The starting design was a 119-residue nanobody that sat across the strands and neighbouring loops of a bacterial DUF3293 domain-containing protein, using all three CDRs and part of its framework. Every structure and effect described here was predicted by a model, and none was checked by experiment.

The target sequence: MHPAYFKTQFLTQELVELWPQEFVIVTAYATTGTQWPLEQNEAADRRLESELRVRGGWLMRLTGFSPSTGHAEPGWAFEMLFEEACDLGLRYLQDAIYHVTGDELSVSFCDDRRKQIPVGSFRERLHP

The starting nanobody: QLQLVESGGGLVQPGGSLRLSCEASGFTSGFARMGWYRQAPGKQRELVAFIFRSGLLIYADSVKGRFTISRDNAKNTVYLQMNSLRPEDTAIYYCAAVQVTRDGVKTYWGKGTPVTVSS

Residue numbers run sequentially along each chain and follow no antibody scheme. In the middle of the site lay the target's hydrophobic L11 and F65, covered by the binder's R33, F50, F52, V98 and V100. To one side, the binder's Y37, L47 and I58 met the target's turn from P67 to G70. CDR3 reached target Q13, R61 and the strand around A72, while CDR2 lay against the target's last residues, H127 and P128.

The first mutant, R33->V in CDR1, was predicted to improve binding. The arginine had rested on target L11 and hydrogen bonded to the backbone of T12 and P128. Valine gave up those bonds but touched both L11 and F65. Elsewhere, binder Y37 gained a hydrogen bond to the backbone of target G70, and binder L47 lost touch with target S68. A compact nonpolar side chain probably suited this hydrophobic patch better than a long charged one. This became the best design so far.

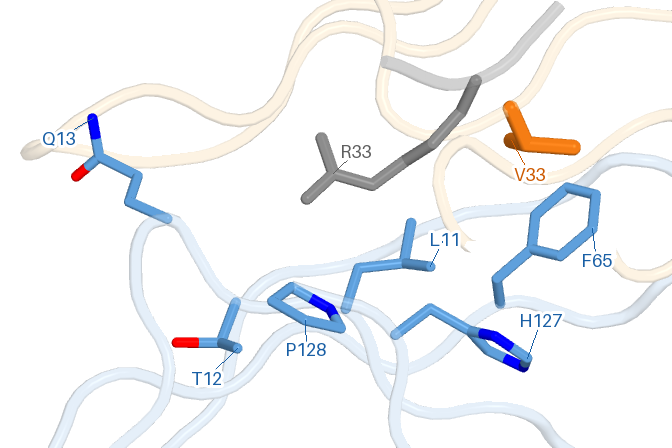
R33->V near target L11, F65 and P128, with the old side chain in gray, the new one in orange and target residues in blue. These views use one predicted model apiece and draw its polar contacts as dashes; only those that persist from model to model count as bonds in the text.

Next door, A32->E was predicted to be deleterious. The alanine had lain against target L11, whereas the glutamate met F65, with the whole nanobody in a different pose. The original arrangement may have had no room for a larger, charged residue beside the leucine.

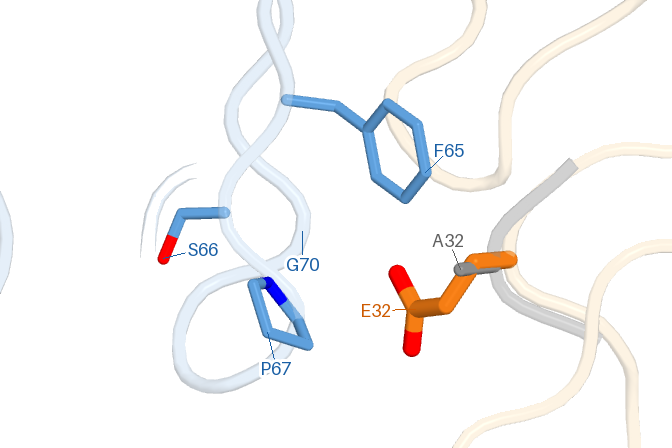
A32->E with target F65, S66, P67 and G70, the old binder laid onto the new pose.

With V33->F/T107->R, predicted affinity decreased sharply. Binder V33 had fitted against target L11 and F65, and T107 in CDR3 had grazed target G70 and A72. The mutant could not be placed reliably, so there were no new contacts to interpret. Both substitutions added bulk and might have crowded the interface, but this pair alone could not assign the blame.

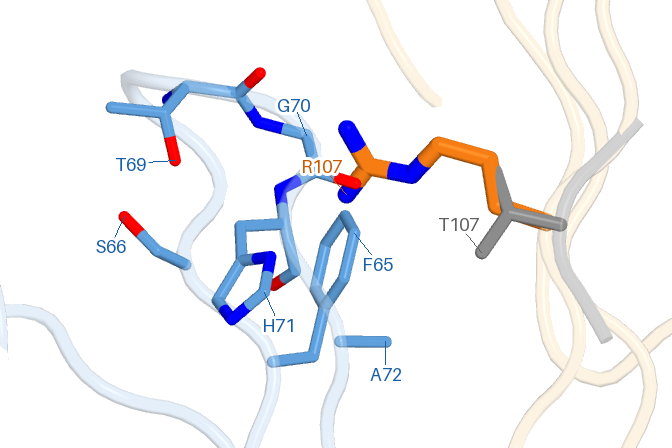
T107->R with target G70, H71 and A72, the mutant laid onto the earlier design's pose.

T107->P scored below the best design so far. Proline made no lasting contact with the target, and other parts of CDR3 loosened: V100 came away from target Q13, and V105 from target E73. Proline restricts the backbone and lacks an amide hydrogen, so it may have disturbed the shape of the loop.

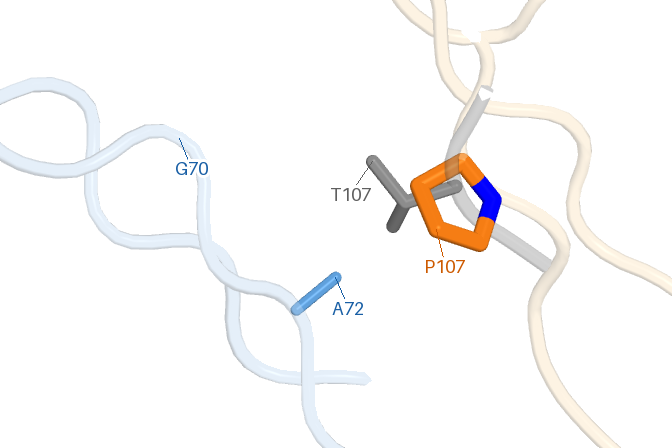
T107->P beside target G70 and A72.

In CDR2, R53->L was predicted to be severely damaging. The binder's arginine had hydrogen bonded to the backbone of target P128, and leucine found no stable contact in its place. P128 ends the target chain, where exposed oxygens would plausibly favor a positively charged hydrogen bond donor over a hydrocarbon.

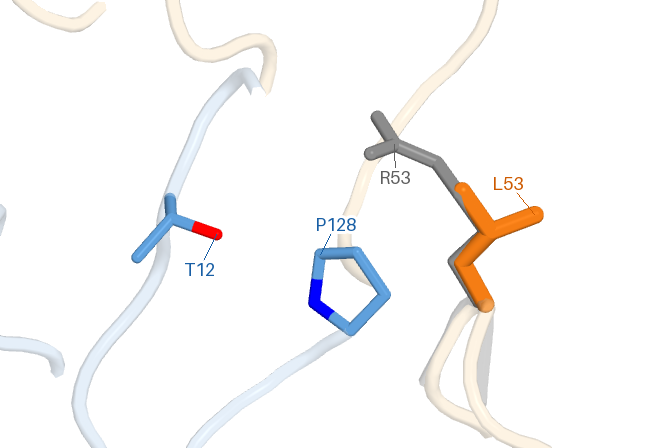
R53->L near target T12 and P128.

The neighbouring substitution F52->H was predicted to impair binding greatly. Phenylalanine had spanned target Q9, L11, F65 and H127. Histidine kept H127 and reached P128, hydrogen bonding to its backbone, but left the rest. The new polar contact was apparently poor compensation for uncovering the hydrophobic centre of the site.

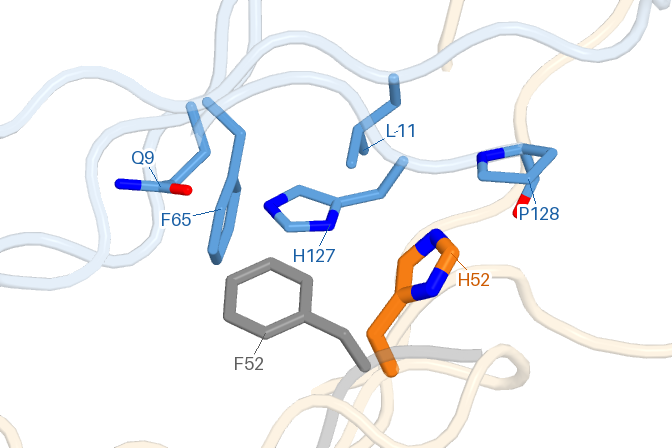
F52->H among target Q9, L11, F65, H127 and P128.

Predicted affinity also decreased with F52->N. Asparagine touched and hydrogen bonded to target H127, again abandoning Q9, L11 and F65. Binder V98 picked up a contact with target L11, which may be why the loss was milder than with histidine. Both results pointed to the value of a nonpolar ring here.

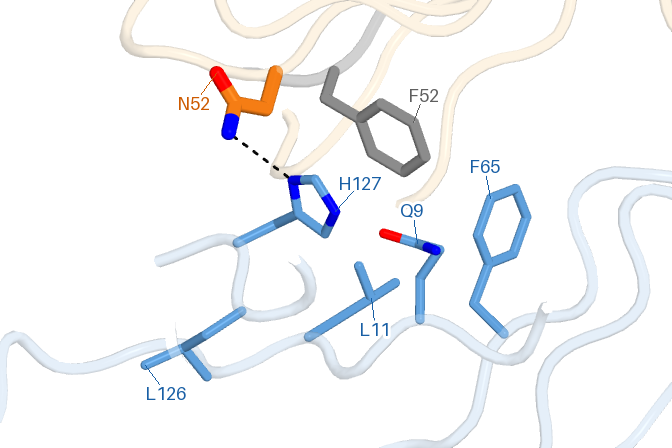
F52->N with target Q9, L11, F65 and H127.

The binder substitution R53->M was predicted to be deleterious. Like leucine, methionine lost the hydrogen bond to target P128 and held on to nothing else. Its long, flexible shape is closer to arginine's, although the contacts did not explain the smaller penalty.

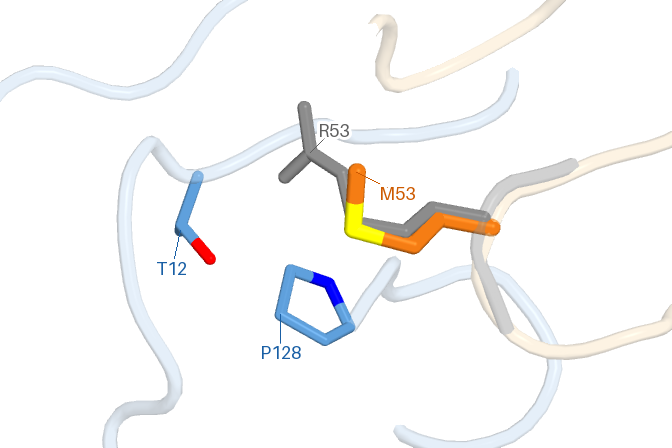
R53->M near target T12 and P128.

A32->N/G104->R was predicted to be neutral. Asparagine only brushed target L11, T12 and P128, where alanine had sat against L11. In CDR3, the glycine had skimmed target R61, T63 and P74, and the arginine found no consistent partner. Meanwhile, binder V100 gained contact with target T63, and binder T107 hydrogen bonded to the backbone of target G70. Gains and losses may have cancelled, and the pair was not carried forward.

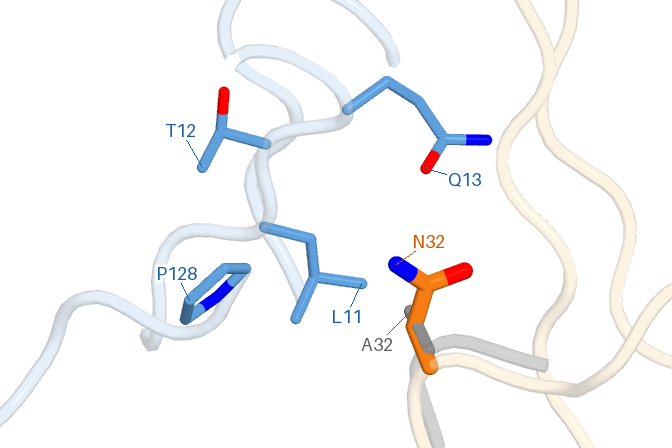
A32->N beside target L11, T12, Q13 and P128.

R53->W in the binder scored far below the best design so far. For all its surface, tryptophan settled nowhere on the target, and the bond to P128 was gone again. Branched, flexible and aromatic hydrophobes had now all fallen short, suggesting that arginine's polar, charged tip was what mattered.

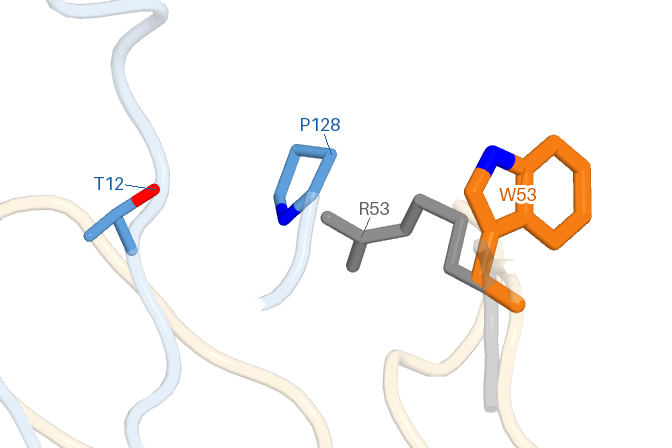
R53->W near target T12 and P128.

On its own, T107->R was predicted to be highly damaging. Where threonine had lightly touched target G70 and A72, arginine leaned on A72 and hydrogen bonded to H71, while binder V105 lost target E73. Accommodating the long side chain may have displaced CDR3, though the contacts hardly accounted for so large a drop. This substitution could therefore have been enough to sink the earlier pair, which left the effect of V33->F unknown.

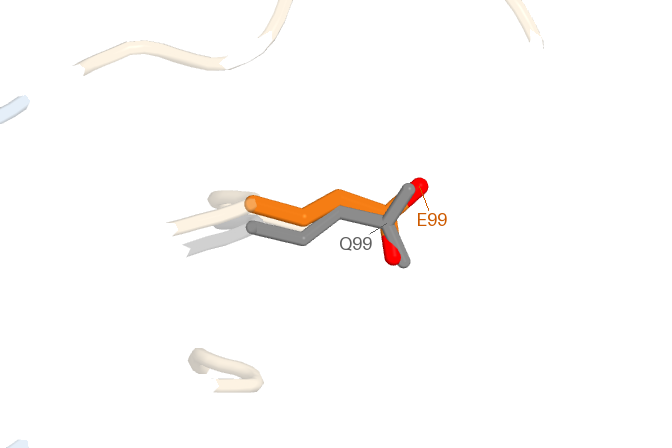
T107->R against target G70, H71 and A72.

L56->R/V105->A was predicted to be advantageous. In CDR2, arginine kept the leucine's contact with target H127 and added a hydrogen bond to the backbone of E124. In CDR3, alanine retained target T63 but gave up the valine's contacts with A72, E73 and P74. Binder T107 now lay against target G70 and hydrogen bonded to its backbone, perhaps because a smaller neighbour let the loop settle. Neither substitution could be credited separately, and both went into the best design so far.

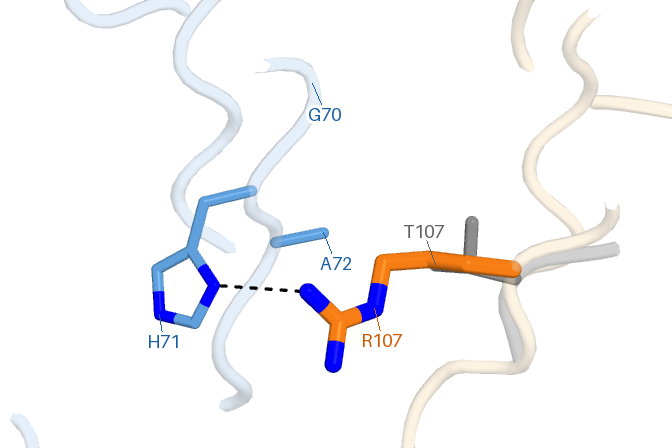

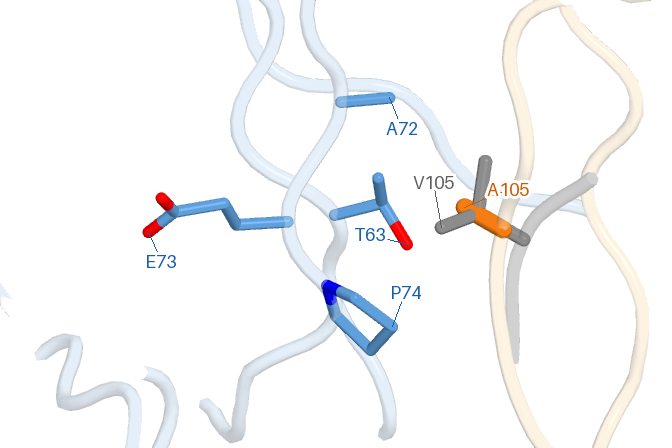

V105->A with target T63, A72, E73 and P74.

On that background, predicted affinity increased with G104->R. The glycine had made only glancing contact with target R61 and P74, but arginine formed a salt bridge with E42 on a target helix. Binder R102 also gained a salt bridge, to target E49, while coming close to the like charges of the target's R53 and R61. Binder D103 lost its backbone hydrogen bond to target R61. The new charge pairs seemingly outweighed these costs, and the substitution was kept. The same arginine had found no partner when accompanied by N32, L56 and V105, so its value probably depended on the rest of the binder.

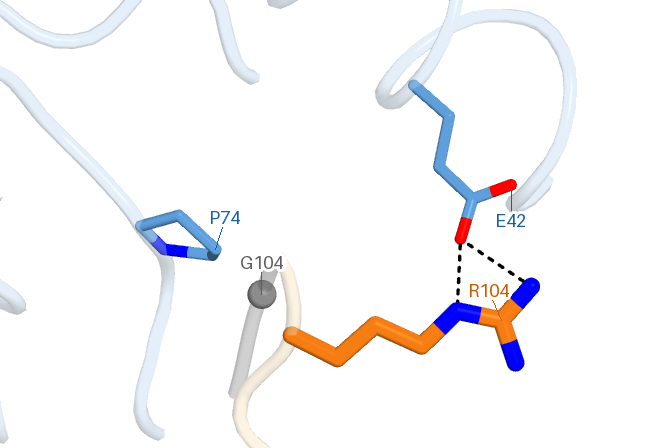
G104->R with target E42 and P74.

R56->P was predicted to be tolerated. Proline lost the arginine's hold on target E124, including the backbone hydrogen bond, but stayed against H127, and binder S54 gained contact with target P128. The bond to E124 thus looked dispensable. With no clear gain, the best design so far kept R56.

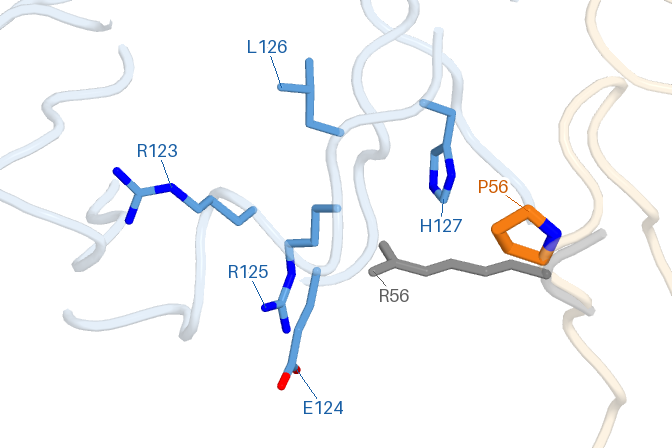
R56->P beside the target stretch from R123 to H127.

The binder pair R53->Y/T107->V was predicted to impair binding. By now the arginine only grazed target P128, and tyrosine did the same. Valine resembles threonine in shape but lacks its hydroxyl, and the hydrogen bond to the backbone of target G70 disappeared, although binder A105 gained contact with target P74. The missing bond was a plausible cause, but position 53 had been sensitive too, and either substitution could have contributed.

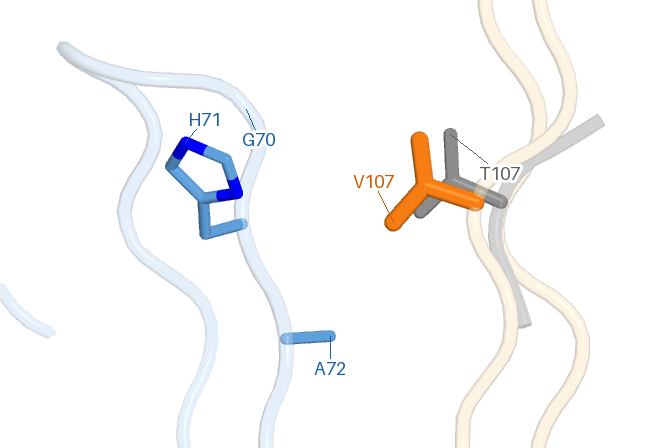
T107->V beside target G70, H71 and A72.

R56->Q left predicted affinity essentially unchanged and was not retained. Glutamine stayed against target H127 and hydrogen bonded to it, while letting go of E124. Arginine, proline and glutamine thus served about equally, and what they shared was contact with H127.

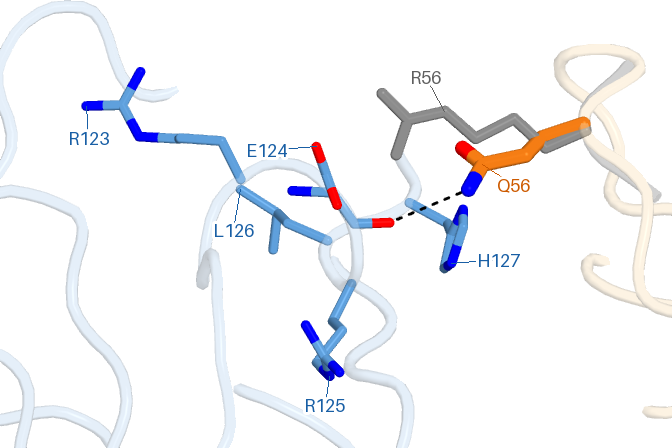
R56->Q near target E124 and H127.

The best design overall carried R33->V/L56->R/G104->R/V105->A. It scored far above the start, and its interface was modelled with confidence.

Its sequence: QLQLVESGGGLVQPGGSLRLSCEASGFTSGFAVMGWYRQAPGKQRELVAFIFRSGRLIYADSVKGRFTISRDNAKNTVYLQMNSLRPEDTAIYYCAAVQVTRDRAKTYWGKGTPVTVSS

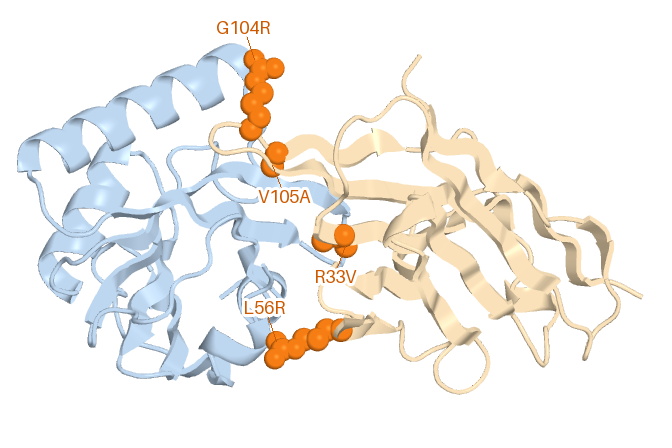
The whole final complex, with the target in pale blue, the binder in pale orange and the side chains that differ from the start as orange spheres.

So what did this target want from a binder? The predictions favored nonpolar cover for target L11 and F65, from a compact valine at binder position 33 and phenylalanine at 52, supported by F50, V98 and V100. Around that centre they favored hydroxyl groups able to reach the target's backbone, with binder T107 bonding to G70 and binder Y37, which was never varied, to P67 and G70. In CDR3, they favored arginines at 102 and 104 facing target E49 and E42, in a loop with a small alanine at 105. Arginine remained the preferred residue at binder position 53, even though its contact had become faint, while position 56 accepted quite different side chains that stayed against target H127.

They argued against glutamate at binder position 32, polar replacements at 52, hydrophobic ones at 53, glutamate at 99, and proline or arginine at 107. At both 52 and 107, an added hydrogen bond did not rescue a side chain that gave up or disturbed the existing fit.